# Designing a nanobody against an Actinokineospora carrier domain

The target is a carrier domain-containing protein from Actinokineospora, possibly just one domain of it.

Target sequence: MSFDEWKPVLVSIGLSEDEVTPEATREEAGLDSLALMELSLVLRQRFGVVVTDEEMHEATTVAEVVELVDARRAG

Starting nanobody, numbered sequentially rather than by an antibody scheme: QVKLEESGGGLVQAGGSLRLSCAASERISSRYGMAWFRQAPGAEREFVAVISMSRGRTYYADSVKGRFTISRDNAKVTVYLQMNNLKREDTAVYFCAVMNLFKGPLTVENVDYWGQGTQVTVSS

The two are predicted to dock like this:
């Protein structure tokens, strides 16, 4: 899936659509520990993707989080 | 330096309720959460609940879900823990905490500031 296809998933967990861009840092987009925990649950439930919040904490940008998630979905 | 002051602890019968408060000495910025941890006698300090200062998102330990509610005031200076349907296993010292939500998991190692604690004792 592309970034544009992942973006609605990020918005669905409460992130602001205007702040969710590939270049944004996790902090700029509001992708904190709590958001990452919710994202992890949503990924497992809706997409069957297993990525821990700890793994996502290592990403600096939203693009990096999406790349990690999409790699786990595809692979 | 942020100073945290807890209040509201005490003795309560099982099935009862208590409301804890924690006042911060200054406004807590949006990158942080205010949290409650607890420590029972002979046990390690464990996470209870957290609320983000940015958007008010909450998260609870499984052992307290549906019974405890964390909330904050609009000034982001005071956080509350409403504890309902209390059980004997909830007996502990409850600590207010401030933690950077972008550093890592919700563990004691990632807490930046601790309060002194308030005792909650649940009797049968």
């Amino acid at each position: 899936m592309s970034f544009d296809e992942w973006k609605p998933v990020l918005v669905s967990i409460g992130l602001s659509e205007d702040e969710v861009t590939p270049e944004a840092t996790r902090e700029e987009a509001g992708l904190d520990s709590l958001a990452l925990m919710e994202l992890s649950l949503v990924l497992r439930q809706r997409f069957g993707v297993v990525v821990t919040d700890e793994e996502m904490h290592e990403a600096t940008t939203v693009a990096e989080v999406v790349e990690l998630v999409d790699a786990r979905r595809a692979g | 330096q942020v100073k945290l002051e807890e209040s509201g602890g005490g003795l309560v019968q099982a099935g009862g309720s208590l409301r804890l408060s924690c006042a911060a000495s200054e406004r807590i910025s949006s990158r942080y959460g205010m949290a409650w941890f607890r420590q029972a006698p002979g046990a390690e300090r464990e996470f209870v609940a957290v609320i983000s200062m940015s958007r008010g998102r909450t998260y609870y330990a499984d052992s307290v879900k549906g019974r405890f509610t964390i909330s904050r005031d609009n000034a982001k200076v005071t956080v509350y823990l409403q504890m309902n349907n209390l059980k004997r296993e909830d007996t502990a010292v409850y600590f207010c905490a401030v933690m950077n939500l972008f550093k890592g998991p919700l563990t004691v190692e990632n807490v930046d500031y601790w309060g002194q604690g308030t005792q909650v004792t649940v009797s049968s």

All structures and effects described here come from a prediction model, not from measurement, and real binding may differ.

## CDR1 and target E27

Q: What does R31K do in the binder's CDR1?

A: It scores about level with the starting design, which remains the incumbent. R31 forms a salt bridge with target E27, whereas lysine only grazes that residue. Elsewhere, binder F102 picks up a contact with target G30. The bridge may be worth little, or the new contact may offset its loss.

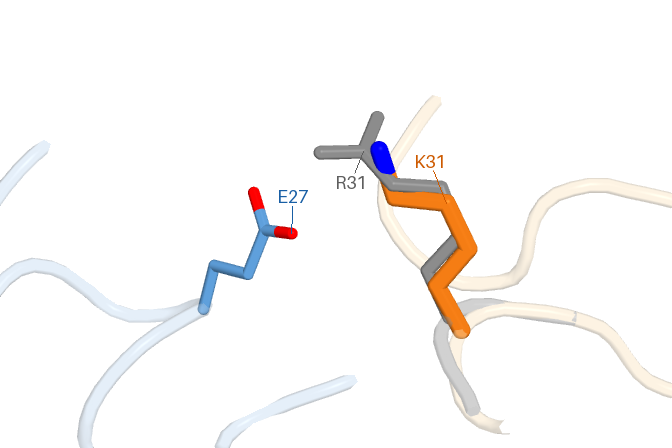
R31K beside target E27, with the old side chain gray, the new one orange and target residues blue. Each close-up shows one of several predicted models, with close polar atoms joined by dashes; the text goes by what most predictions agree on, which may be fewer bonds.

## CDR3 along the target's helices and loop

Q: How does F102Y, in CDR3, compare?

A: This variant is predicted to bind better and becomes the incumbent. Like phenylalanine, tyrosine lies against target R26, E27, L31 and D32, where a helix runs into a loop, and keeps a backbone hydrogen bond to R26. Its hydroxyl may suit these polar surroundings, but the contacts do not explain the gain. Binder R55 even loses its salt bridge to target E19.

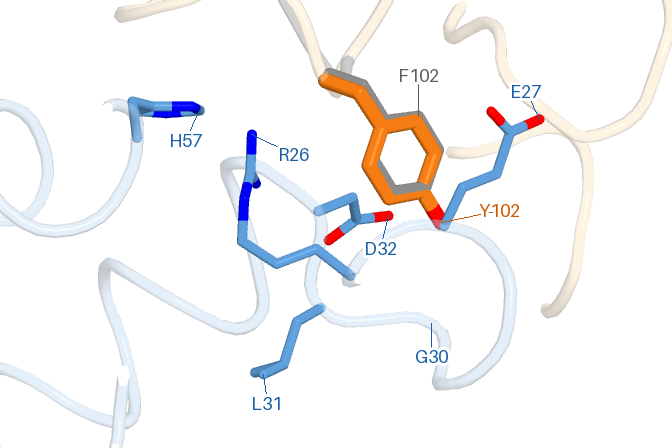
F102Y with target R26, E27, G30, L31, D32 and H57.

Q: What happens with G104P, further along CDR3?

A: It underperforms the incumbent in silico. G104 makes backbone hydrogen bonds with target S33 and H57, while proline merely rests against H57. Binder Y102 also loses its bond to target R26. Proline has no backbone NH and restricts the chain's shape, so the loop probably cannot settle as it does with glycine.

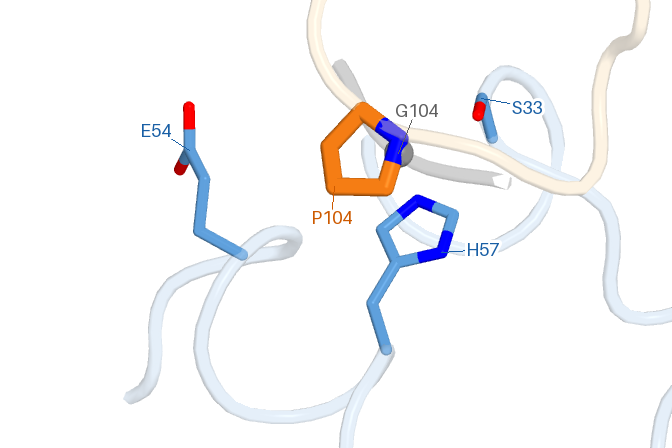
G104P with target S33, E54 and H57.

Q: And Y102Q, which trades the ring for an amide?

A: The variant scores far below the incumbent. Of tyrosine's contacts with target R26, E27, L31 and D32, glutamine retains only E27. The backbone bond to R26 goes, as does the one between binder G104 and target H57, although binder R55 regains its bridge to target E19. A broad, flat ring seems necessary to cover this patch.

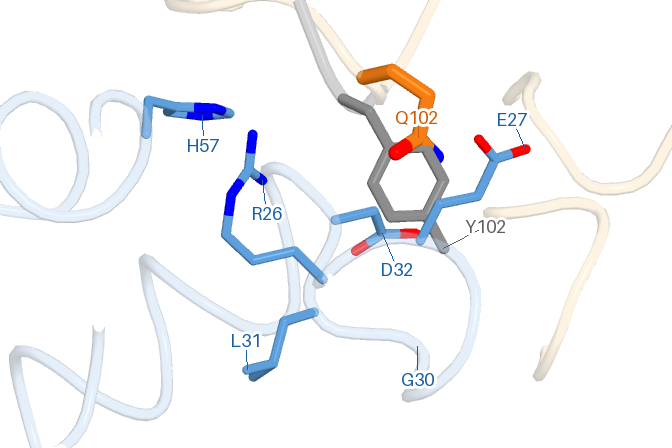
Y102Q with target R26, E27, G30, L31, D32 and H57.

Q: What comes of T107R, toward the end of CDR3?

A: It outperforms the incumbent in silico and takes its place, so the design now carries F102Y/T107R. Threonine has no steady contact with the target, but arginine forms a salt bridge with target E54, and binder P105 gains contact with target H57. A long, positive side chain plausibly suits this acidic helix.

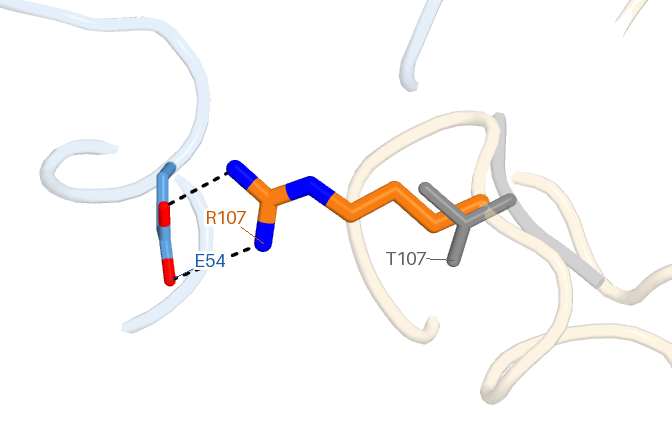
T107R with target E54.

Q: How does P105S fare in the same stretch of CDR3?

A: Predicted binding is worse. P105 sits against target E54 and H57. Serine stays by E54 and adds a hydrogen bond to target D53, but leaves H57, while binder L101 gains contact with target L34. Proline's ring and its stiffening of the loop are probably worth more than an extra polar bond.

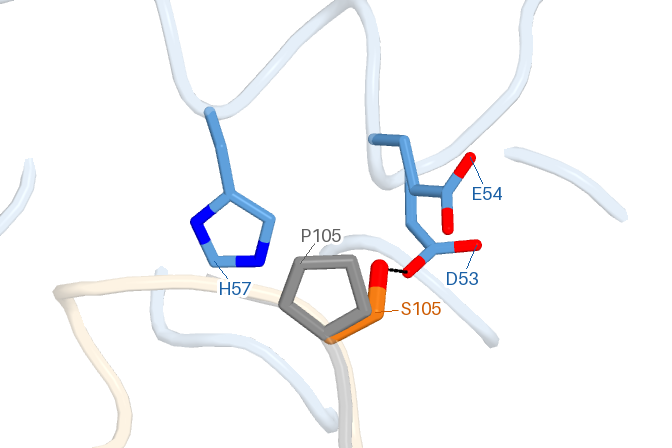
P105S with target D53, E54 and H57.

Q: What about L101Y, which puts a ring at CDR3 position 101?

A: It scores far below the incumbent, and the model can no longer place the binder reliably. L101 nestles against target D32 and S33 at the start of a helix, and its backbone makes hydrogen bonds with S33, including one to the target's own backbone. Tyrosine may be too bulky for such a close approach.

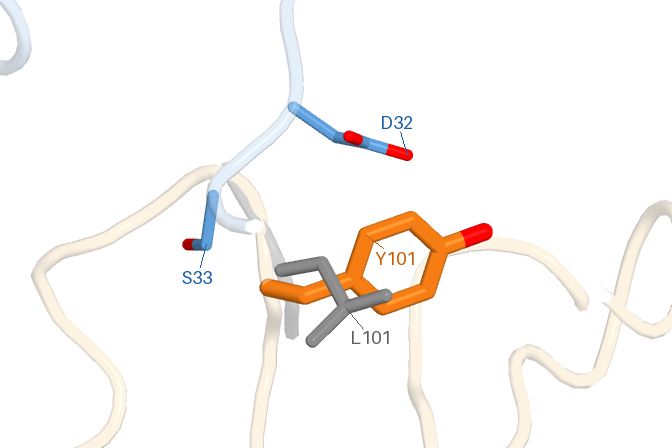
L101Y with target D32 and S33.

Q: Does the subtler L101I behave differently?

A: It also underperforms in silico, though less severely. Isoleucine preserves the backbone bonds to target S33 and the contact with D32, but its packing shifts from S33 to L34. Binder L106 now touches S33 instead. Since the two isomers are similarly hydrophobic, shape is the likely issue: isoleucine branches closer to the backbone.

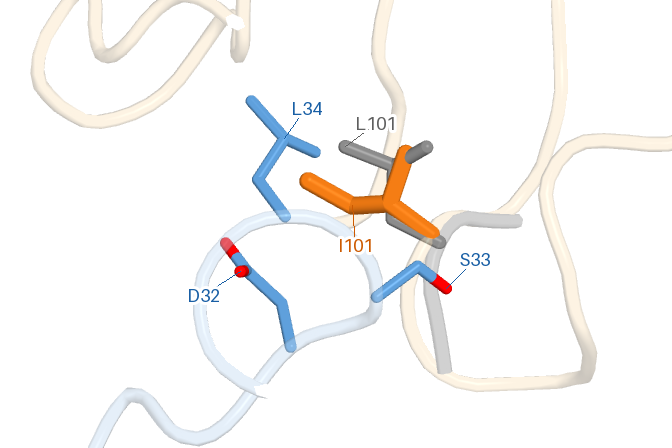
L101I with target D32, S33 and L34.

## CDR2 near target I13 and E38

Q: What is the effect of R57K in CDR2?

A: Predicted binding is essentially unchanged, and the incumbent stays. Binder R57 leans on target L34, forms a salt bridge with E38 and hydrogen-bonds to the backbone of I13. Lysine keeps the first two interactions and drops the third, suggesting that the I13 bond contributes little.

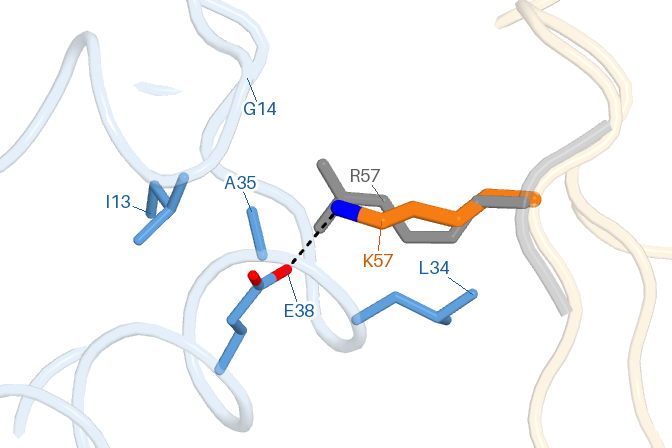
R57K with target I13, G14, L34, A35 and E38.

## CDR3 between target R26 and H57

Q: How does an acidic residue do at position 102, in Y102E?

A: The variant is predicted to bind far worse, with no dependable placement on the target. The incumbent's tyrosine spans target R26, E27, G30, L31 and D32. Glutamate removes the ring and would bring negative charge near E27 and D32. Repulsion may contribute, but neutral glutamine also fares badly, so the missing ring is the likelier shared cause.

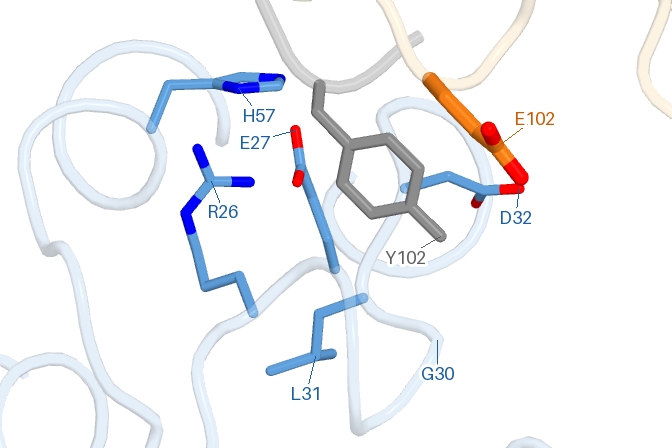
Y102E with target R26, E27, G30, L31, D32 and H57.

Q: What if position 104 takes a hydrophobic side chain, with G104L?

A: This scores below the incumbent. Leucine lies against target E54 and H57, and binder L101 gains contact with target L34, but glycine's backbone bonds to target S33 and H57 disappear. Leucine has the NH that proline lacks and still loses those bonds, which suggests that this position needs glycine's small size or flexibility.

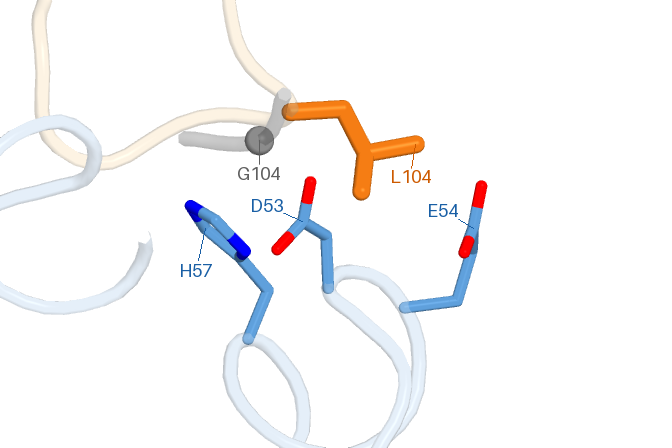
G104L with target D53, E54 and H57.

## CDR2 over target L34

Q: What does V50K do at the base of CDR2?

A: It underperforms by a wide margin in silico, and the model finds no convincing arrangement for the complex. V50 makes a nonpolar contact with target L34, as does binder Y59. Lysine would push a long, charged side chain into this greasy spot, probably with too little room and no acidic partner.

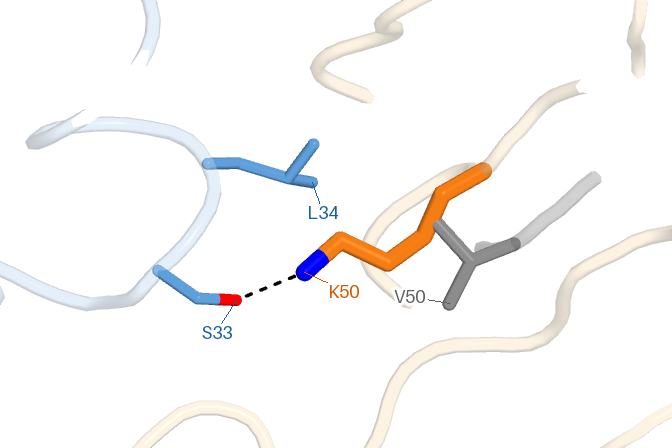
V50K with target S33 and L34.

## CDR3 by target S33 and E54

Q: How does R107P compare with the incumbent?

A: It is predicted to bind worse. Arginine's salt bridge to target E54 is lost, and proline, like the original threonine, makes no lasting contact. Proline could also strain the loop, but the absent charge offers one explanation for both residues.

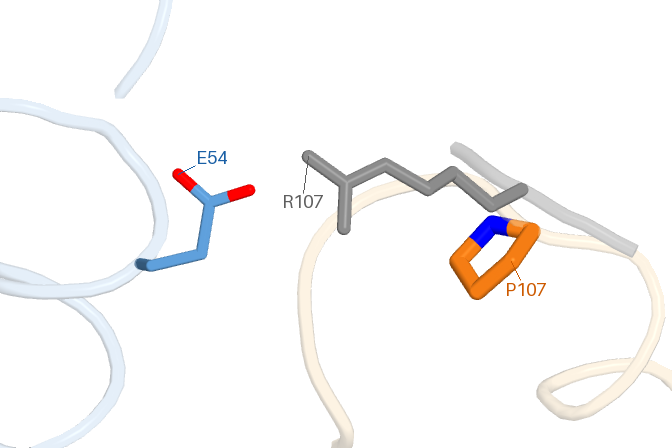
R107P with target E54.

Q: What follows from giving position 101 a charge, with L101E?

A: The variant falls far below the incumbent's score, and its position on the target becomes uncertain. Leucine fits against target D32 and S33, so glutamate would place one carboxylate beside another. Repulsion and the cost of shedding water could both disrupt a site that appears to need a snug nonpolar residue.

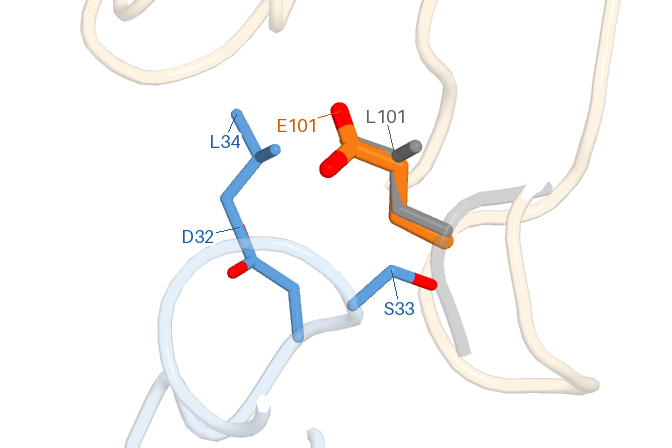
L101E with target D32, S33 and L34.

Q: And an amide at position 105, through P105N?

A: It underperforms the incumbent in silico. Asparagine hydrogen-bonds to target E54 but gives up proline's packing against E54 and H57, while binder L101 again picks up target L34. As with serine, a new hydrogen bond apparently cannot replace the ring's fit and rigidity.

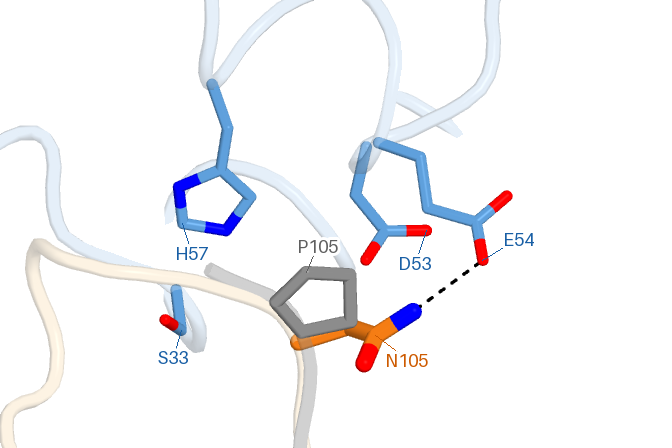
P105N with target S33, D53, E54 and H57.

Q: What happens when L101P places a proline in this part of CDR3?

A: Predicted binding is far worse, and no reliable complex emerges. L101 uses both its side chain and its backbone to hold target D32 and S33. Proline removes the backbone NH, constrains the loop and cannot copy leucine's shape, so it probably disturbs both kinds of contact.

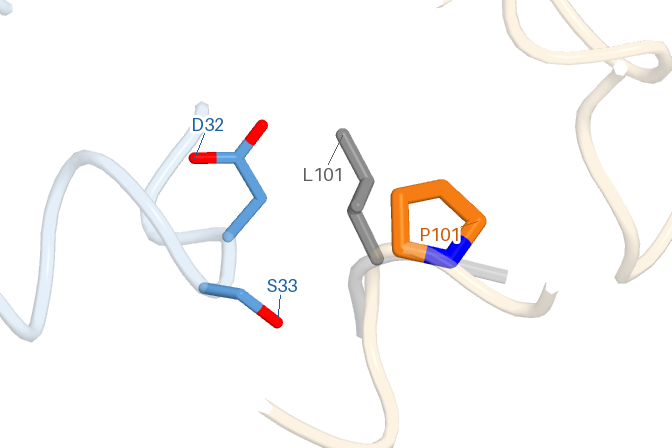
L101P with target D32 and S33.

## Basic side chains facing target E38 and E54

Q: What does trimming CDR2 with R57A do?

A: It scores about the same as the incumbent, which is retained. Alanine loses both the salt bridge to target E38 and the bond to target I13, and only brushes L34. Taken with the lysine variant, this implies that binder R57 contributes little overall, however well connected it looks.

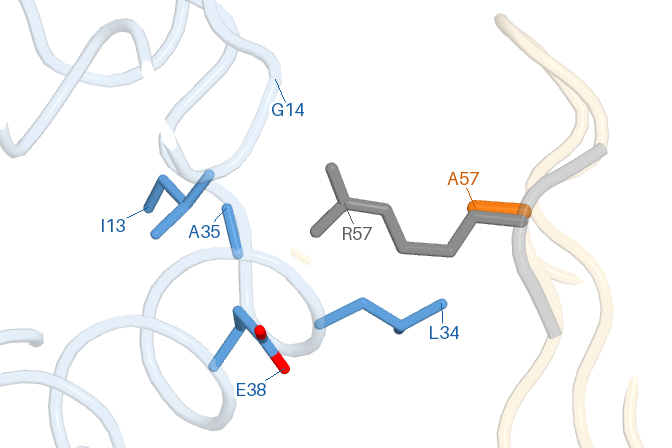
R57A with target I13, G14, L34, A35 and E38.

Q: How does R107K, in CDR3, turn out?

A: It performs on a par with the incumbent in silico and is not carried forward. Lysine maintains the salt bridge to target E54. Both basic residues reach that glutamate, whereas threonine and proline do not, so a positive charge with enough reach seems to be what counts.

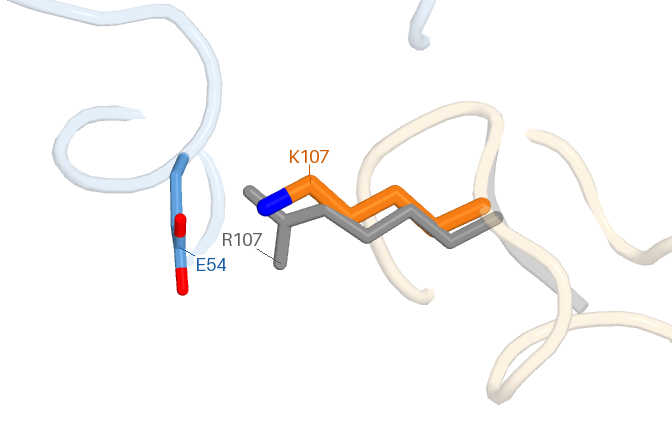
R107K with target E54.

## What this target wants from a binder

The best design overall carries F102Y/T107R. It is predicted to bind far better than the starting nanobody, and its interface is modelled with confidence.

Final sequence: QVKLEESGGGLVQAGGSLRLSCAASERISSRYGMAWFRQAPGAEREFVAVISMSRGRTYYADSVKGRFTISRDNAKVTVYLQMNNLKREDTAVYFCAVMNLYKGPLRVENVDYWGQGTQVTVSS

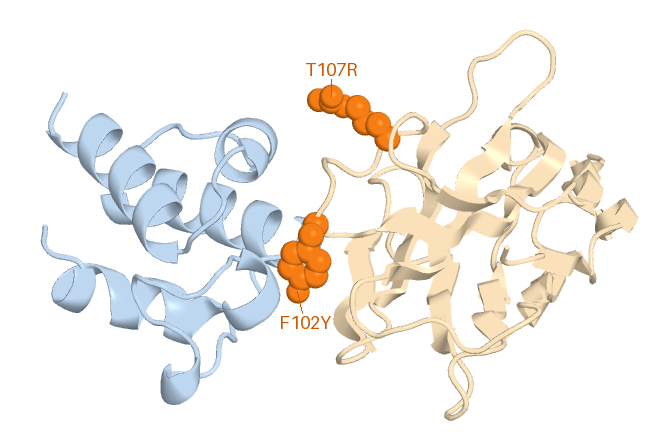
The final complex, with the target pale blue, the binder pale orange and the side chains that differ from the start as orange spheres.

The predictions favor an interface carried mainly by CDR3. Binder position 101 prefers leucine, fitted against target D32 and S33 with its backbone free to hydrogen-bond. Position 102 wants an aromatic ring across target R26, E27 and the following loop, with tyrosine ahead of phenylalanine. Glycine at 104 allows backbone bonds to target S33 and H57, proline at 105 rests against target E54 and H57, and arginine or lysine at 107 pairs with E54.

In CDR2, the predictions favor keeping the small, hydrophobic V50 against target L34. Binder Y59 and L106 also touch the nonpolar patch formed by target L34 and M37, though neither is tested by mutation. Binder position 57 accepts lysine or alanine, and 31 accepts lysine, so not every modelled salt bridge appears to matter.

The changes to avoid, as predicted, are a charge at binder position 50 or 101, a bulky ring or proline at 101, and loss of the ring at 102. Smaller but clear penalties come from isoleucine at 101, replacing G104, exchanging P105 for a polar residue, or removing the positive charge at 107.